Interviewer: A lone tryptophan stands out among the leucines and arginines of this site. What protein is it in?

Designer: A sensor histidine kinase from Dictyoglomus, possibly just one domain. All the structures and binding effects here are computed predictions, with no laboratory test behind them.

Interviewer: The target is: MKEKESLSKFLIKAQEDAINPINKTIEEVRDISLNLRPSLLDNLGLLSALKWYIQKQTERANINIEYKFNFNEEKLEKDYAISVFRIIQEGITNAIRHANAKNIYVEIKEENKIVEITIKDDGIGLNVDEIWKVKERAELLGGKIALNSEIGKGTEIKVCFTID

The starting minibinder, 90 residues long and our first parent, is: NNDDSDSIIARLDEMGRLFSESESALKRGNFRLAAQLLEVIAKIARDNDLDDVFFFFFEDVIYDFPDVDFDFSFDEDKNTYTFVVRRRRR

A model of the two together, with the target as the first chain:
Amino acid sequence: MKEKESLSKFLIKAQEDAINPINKTIEEVRDISLNLRPSLLDNLGLLSALKWYIQKQTERANINIEYKFNFNEEKLEKDYAISVFRIIQEGITNAIRHANAKNIYVEIKEENKIVEITIKDDGIGLNVDEIWKVKERAELLGGKIALNSEIGKGTEIKVCFTID
Amino acid sequence: NNDDSDSIIARLDEMGRLFSESESALKRGNFRLAAQLLEVIAKIARDNDLDDVFFFFFEDVIYDFPDVDFDFSFDEDKNTYTFVVRRRRR
């Protein structure tokens, strides 16, 4: 039973990789972008950069993104701010492209030097493999990630870390 | 400062508008114009240290036009990116 399901899943993925060269190009472009400095942060600061990014994604993807940023960004060292921006960028991208979400909620809150990022969507659901880059970013912060996702019920990603 | 931030916002908005024009050209099959527009946007990004923003938007364009093949490379003599855009063969 599980061997047949695992083989079937492998064959489907191999077929998708062989006939989907656009994913290769997208991954190449994303790798370039991720290796560049986040110019939005350098020019606008974290909260303004996030608001601008969210506005542009809302307009382009014809989706609704609500957000609530309740923390003092001056408390974040630059490396933490970069990771926060990348986590939210990747979370929104996953919700749009992989979960086909139409409504996304993004929240940052800080209490007692613990920062919690929440990205919630109403899409078809994501699995751990689809959020791997968000997990990697959370680990760079020394933080933890929790994924709550159910087919047809959307996805909630929470990342928690401590700031000094 | 606020003036510097306003100038960067203006550059970002200009890039966004030009991306919309390049997408319109792609929808009409005018791949030469689309490539030229992408090169203009890339030049704006290079001149203003906004390269990562260019590639964020470019990724979205590639995703939205799966039947189009986008080839690009960095031209060290011009210090910017150049593009070849064409219908993808299958």

Is E to D at position 59 harmful or helpful?

Designer: Neither, by prediction. In the binder's third helix, E59 lies against target I26 and V29 and forms salt bridges with R30 and R97. Shorter aspartate keeps only the R97 bridge, which seems to suffice. The parent stays.

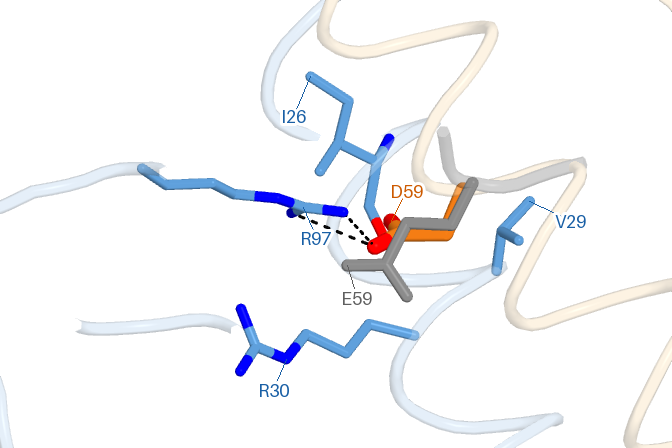
E to D at position 59, with the old side chain gray, the new one orange, and target I26, V29, R30 and R97 blue. Throughout, dashed lines are the polar contacts of just the one model drawn; the text counts only contacts that most of the models share.

Interviewer: Would R to H at position 88 hurt the binder's grip?

Designer: No, predicted binding holds steady. This loop arginine only grazes target P21 and I22, and histidine makes no lasting contact, so little seems at stake. R88 stays.

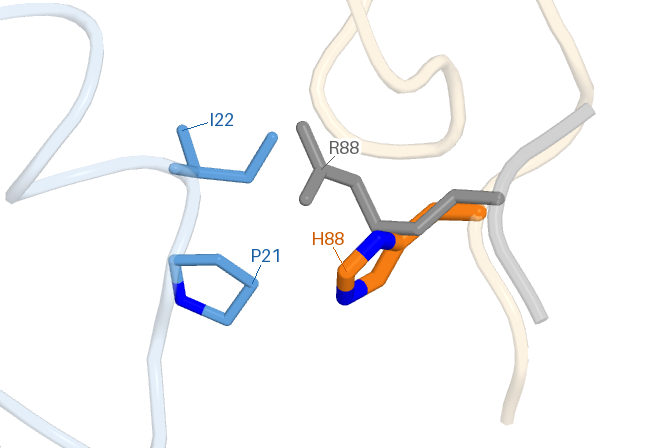
R to H at position 88, with target P21 and I22.

Interviewer: Do Y to R at position 63 and F to L at position 70 strengthen or weaken the complex?

Designer: They weaken it in the model and are dropped. Y63, in the third helix, rests on target I26 and R97 and hydrogen-bonds to R97's backbone. Arginine loses that bond and I26, and brings positive charge near target R30 and R97. Binder E59 also stops packing against R97. Position 70, in the first strand, brushes target T25 either way. Repulsion is plausible, though neither change is isolated.

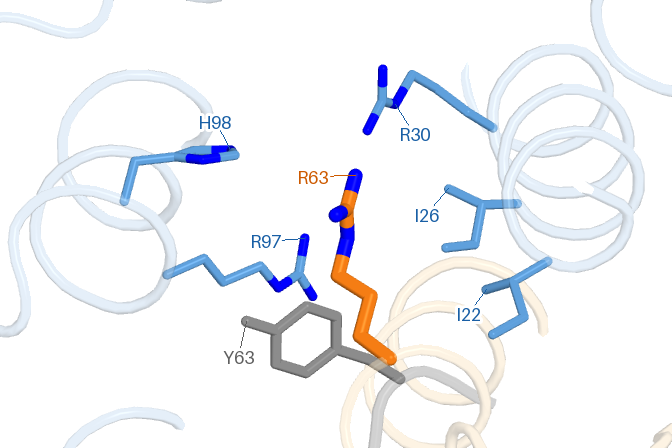
Y to R at position 63, with target I26, R30 and R97.

Interviewer: Is the design with F to K at position 55 going to bind worse?

Designer: Yes, far worse by prediction, so F55 stays. Its ring reaches from the third helix onto target V29, I32 and S33. With lysine, the binder has no reliable placement. This largely greasy patch probably needs a hydrophobic partner.

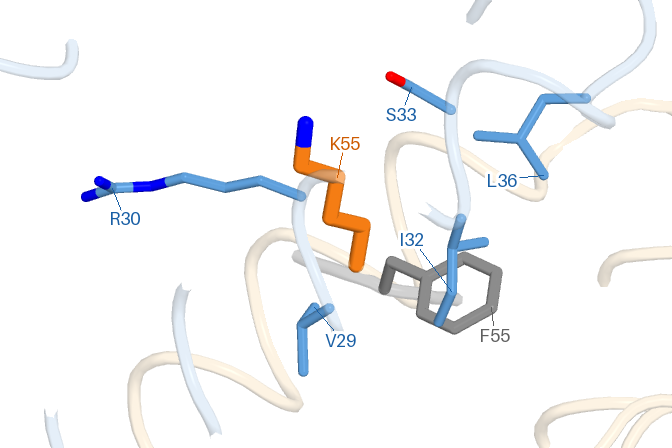
F to K at position 55, with target V29, I32 and S33.

Interviewer: Is I to V at position 62 harmful or helpful?

Designer: Neither, the model suggests. I62, in the third helix, touches target T25, I26 and V29. Smaller valine keeps just T25, while binder D52 picks up target R37. A little trimming seems tolerated, but the parent stands.

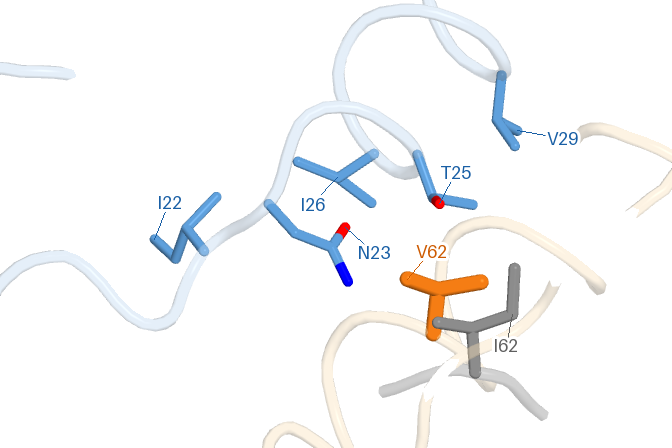
I to V at position 62, with target T25, I26 and V29.

Interviewer: Would F to Y at position 70 loosen the grip?

Designer: No, it is expected to hold. The phenylalanine only skims target T25, and tyrosine finds no regular partner. This strand position looks peripheral, and F70 remains.

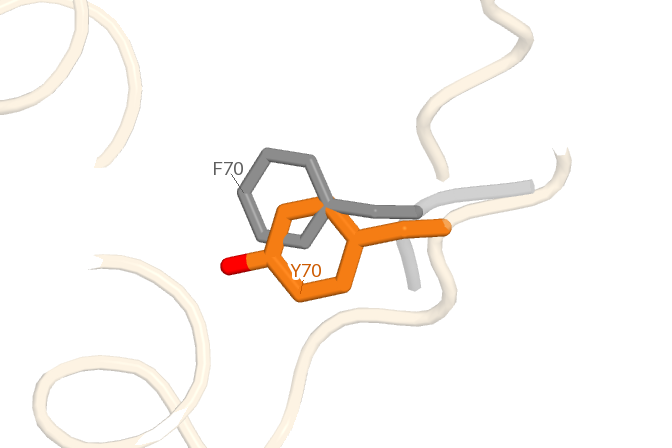
F to Y at position 70, with no target residue close enough to draw.

Interviewer: Does E to D at position 23 strengthen or weaken the complex?

Designer: Neither, as computed. E23, in the first helix, has no stable contact in this parent. Aspartate forms a salt bridge with target R60, and binder D13 gains a hydrogen bond to target W52. The contacts don't explain the lack of gain, and the change isn't kept.

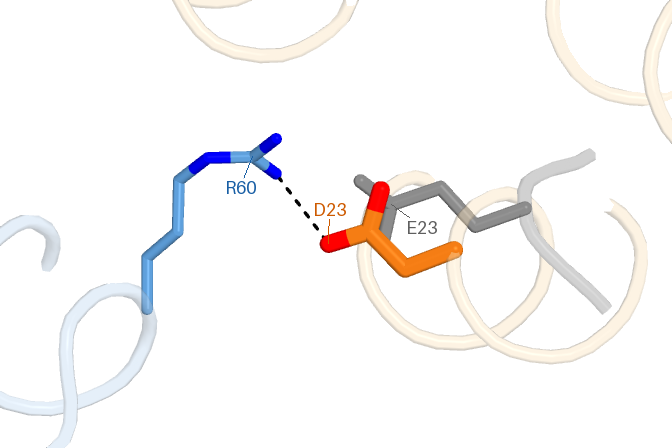
E to D at position 23, with target R60.

Interviewer: With D to T at position 51 and F to K at position 55, will it bind worse?

Designer: Yes, far worse in the prediction, and both are discarded. D51, in the third helix, barely reaches target L36, while F55 covers the V29 patch. Again no dependable pose emerges. Lysine does that alone, so we learn only that threonine doesn't rescue it.

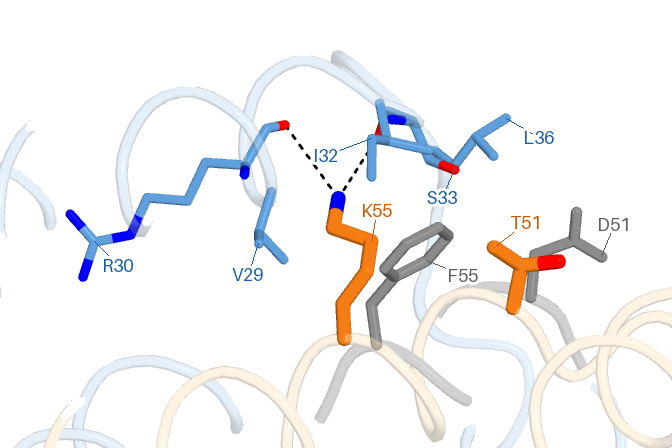
D to T at position 51 and F to K at position 55, with target V29, I32, S33 and L36.

Interviewer: Are R to E at position 17 and I to V at position 62 harmful or helpful?

Designer: Neither, predictions suggest. Position 17, in the first helix, has no steady partner with either charge. Valine now touches target T25 and I26 but still misses V29, and binder F56 gains target R86. This fits valine's neutral result alone, and the parent is unchanged.

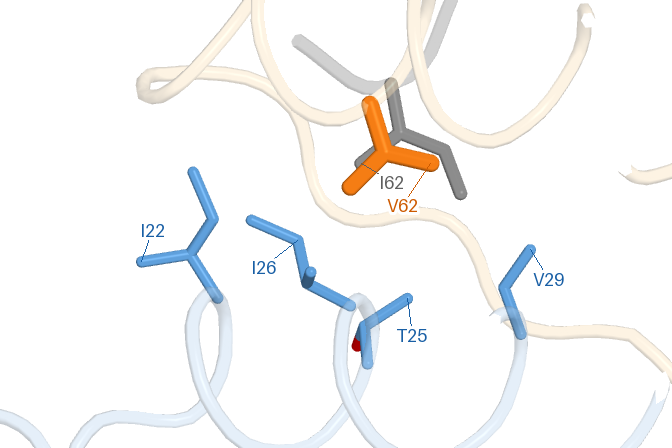
I to V at position 62, with target T25, I26 and V29.

Interviewer: Would E to Q at position 59 with D to W at position 60 hurt the grip?

Designer: No, modelled binding stays about level. These third-helix acids give up their salt bridges, E59 with target R30 and R97, D60 with R60 and R97. Glutamine still touches R30, and tryptophan spreads over target R60, T93, I96 and R97. New packing may offset the lost charge pairs. Neither is adopted.

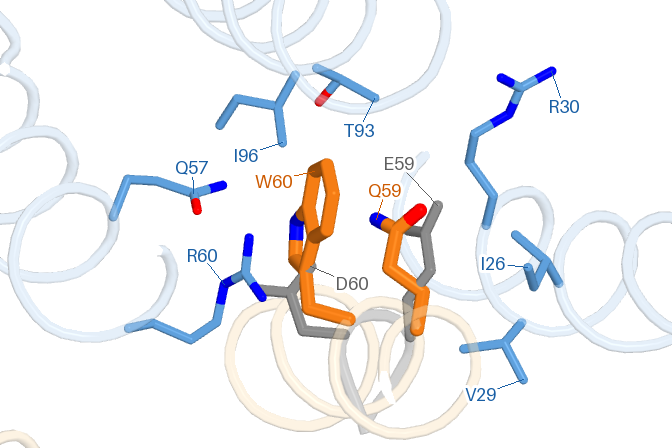
E to Q at position 59 and D to W at position 60, with target R30, R60, T93 and I96.

Interviewer: Do D to H at position 4 and F to M at position 56 strengthen or weaken the complex?

Designer: They strengthen it greatly in the prediction, making this the new parent. In the first helix, D4 has no settled contact, whereas histidine hydrogen-bonds to target N43. In the third, F56 touches target Q89, and methionine adds Y53, perhaps because a flexible chain fits better than a rigid ring. Either change, or both, could be responsible.

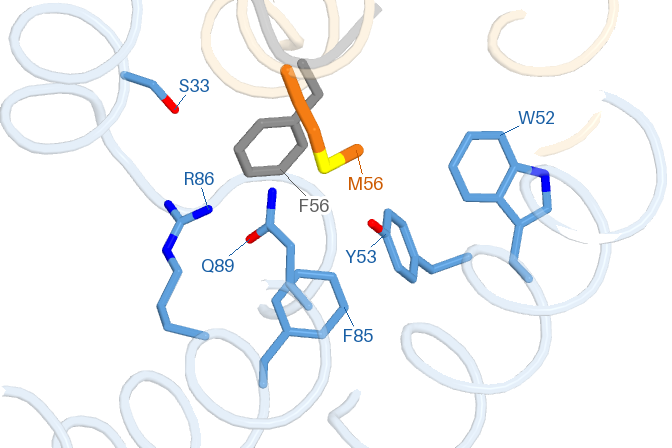
F to M at position 56, with target Y53 and Q89.

Interviewer: Is the design with G to Y at position 16 going to bind worse?

Designer: No, better by prediction, and it becomes the parent. Glycine, in the first helix, offers the target no side chain. Tyrosine lies against target K56 and hydrogen-bonds to the backbone of R60. A ring suits lysine's long hydrocarbon stem, and replacing glycine may also steady the helix.

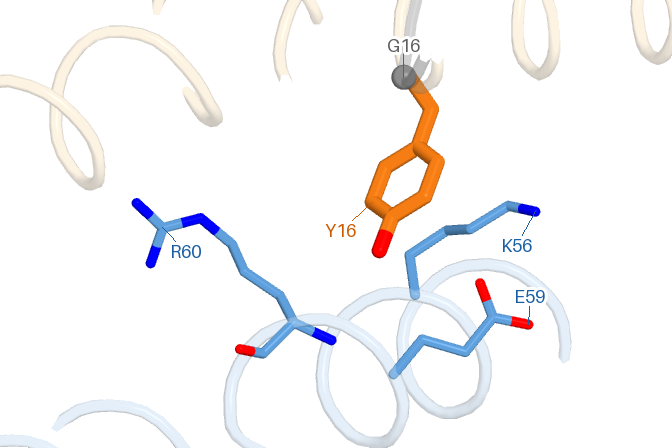
G to Y at position 16, with target K56 and R60.

Interviewer: Are I to L at position 9 and R to Q at position 89 harmful or helpful?

Designer: Neither, as modelled. From the first helix, both isoleucine and leucine meet target L44, a like-for-like hydrophobic swap. The binder's loop position 89 makes no persistent contact either way. The parent stays.

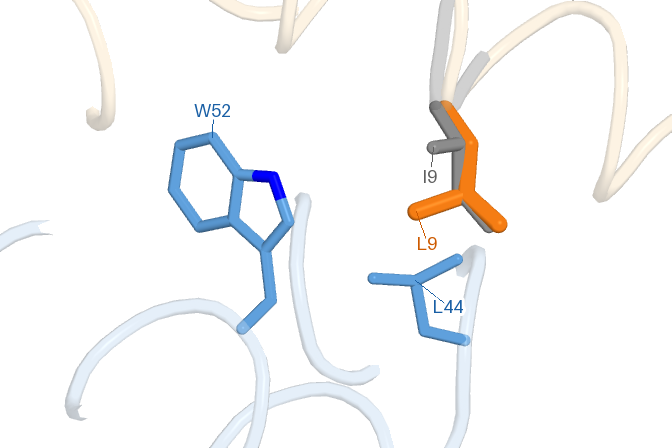
I to L at position 9, with target L44 and W52.

Interviewer: Would D to S at position 13 with F to T at position 55 hurt the grip?

Designer: Yes, predicted binding weakens sharply, so neither is kept. D13, in the first helix, hydrogen-bonds to target W52 and pairs with K56, and serine does neither. Threonine keeps target V29 and hydrogen-bonds to S33, but loses the ring's hold on I32 and L36. That echoes the lysine result at 55, though both losses may matter.

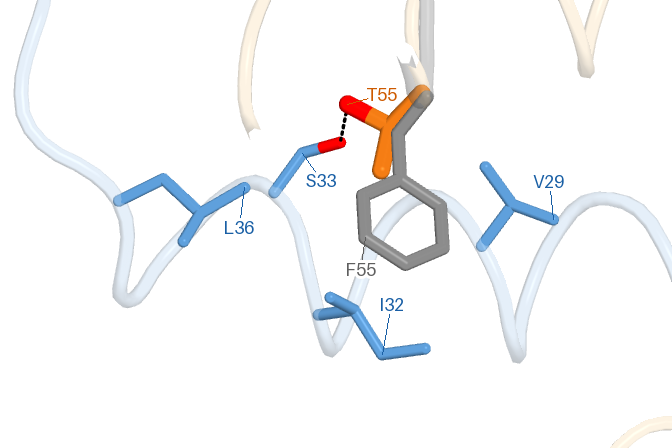
F to T at position 55, with target V29, I32, S33 and L36.

Interviewer: Does S to D at position 5 strengthen or weaken the complex?

Designer: Neither, by prediction. This first-helix serine grazes target N43, and aspartate grazes N43 and L44, probably too lightly to matter. S5 stays.

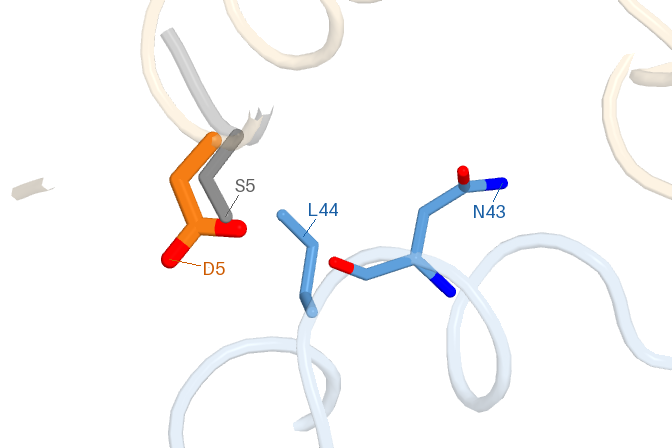
S to D at position 5, with target N43 and L44 and the old binder laid onto the new pose.

Interviewer: Is the design with E to F at position 59 going to bind worse?

Designer: Yes, the model says worse, so E59 stays. Phenylalanine touches target I26 and R30 but forms no salt bridges. Binder M56, I62 and F72 lose target Q89, T25 and I32 respectively, although binder D64 gains a bridge to R97 and Y81 reaches target L11. Since aspartate is tolerated, as is glutamine alongside binder W60, I suspect the ring's bulk and greasiness more than lost charge alone.

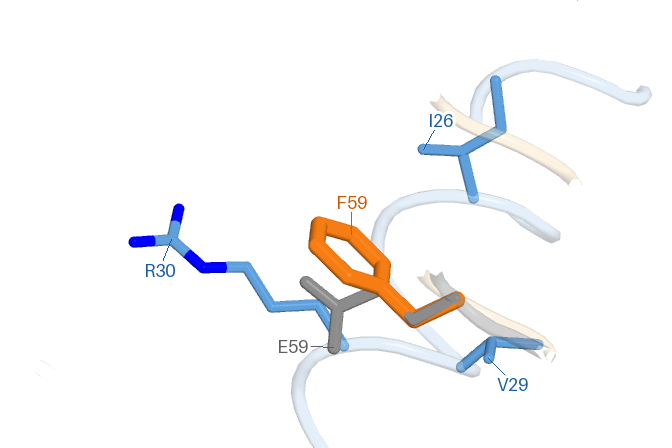
E to F at position 59, with target I26, V29 and R30 and the old binder laid onto the new pose.

Interviewer: Which design comes out best?

Designer: The one with D to H at position 4, G to Y at position 16 and F to M at position 56. It is predicted to bind far better than the start, with a confidently modelled interface.

Its sequence is: NNDHSDSIIARLDEMYRLFSESESALKRGNFRLAAQLLEVIAKIARDNDLDDVFFMFFEDVIYDFPDVDFDFSFDEDKNTYTFVVRRRRR

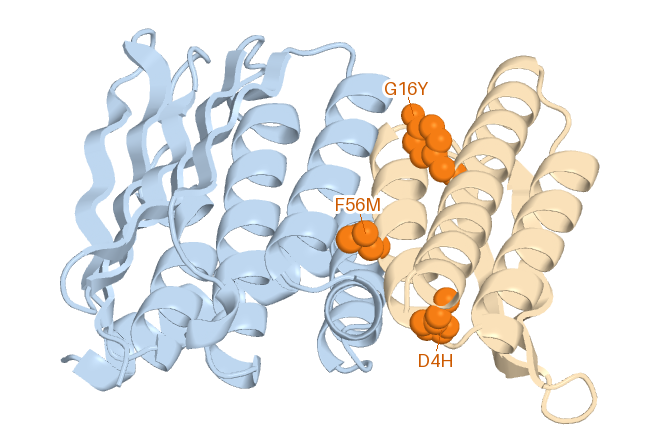
The final complex, with the target pale blue, the binder pale orange and the changed side chains as orange spheres.

Interviewer: So what does this target want from a binder?

Designer: The predictions favor a large hydrophobic ring at binder position 55, over target V29, I32 and L36. They favor tyrosine at 16 against target K56, and histidine at 4 together with methionine at 56, reaching target N43 and Y53.

Facing the target's arginines, they favor a polar residue at 59 and, less certainly, tyrosine at 63. Aspartate at 13 suits target W52 and K56, though its contribution isn't isolated. Binder L12, V53 and F57 cover target L40 and W52, and D52 hydrogen-bonds to S39, but these positions are never varied.

Positions 9 and 62 accept similar aliphatic side chains. The predictions argue against lysine at 55 and phenylalanine at 59, and probably against a small polar residue at 55 or positive charge at 63.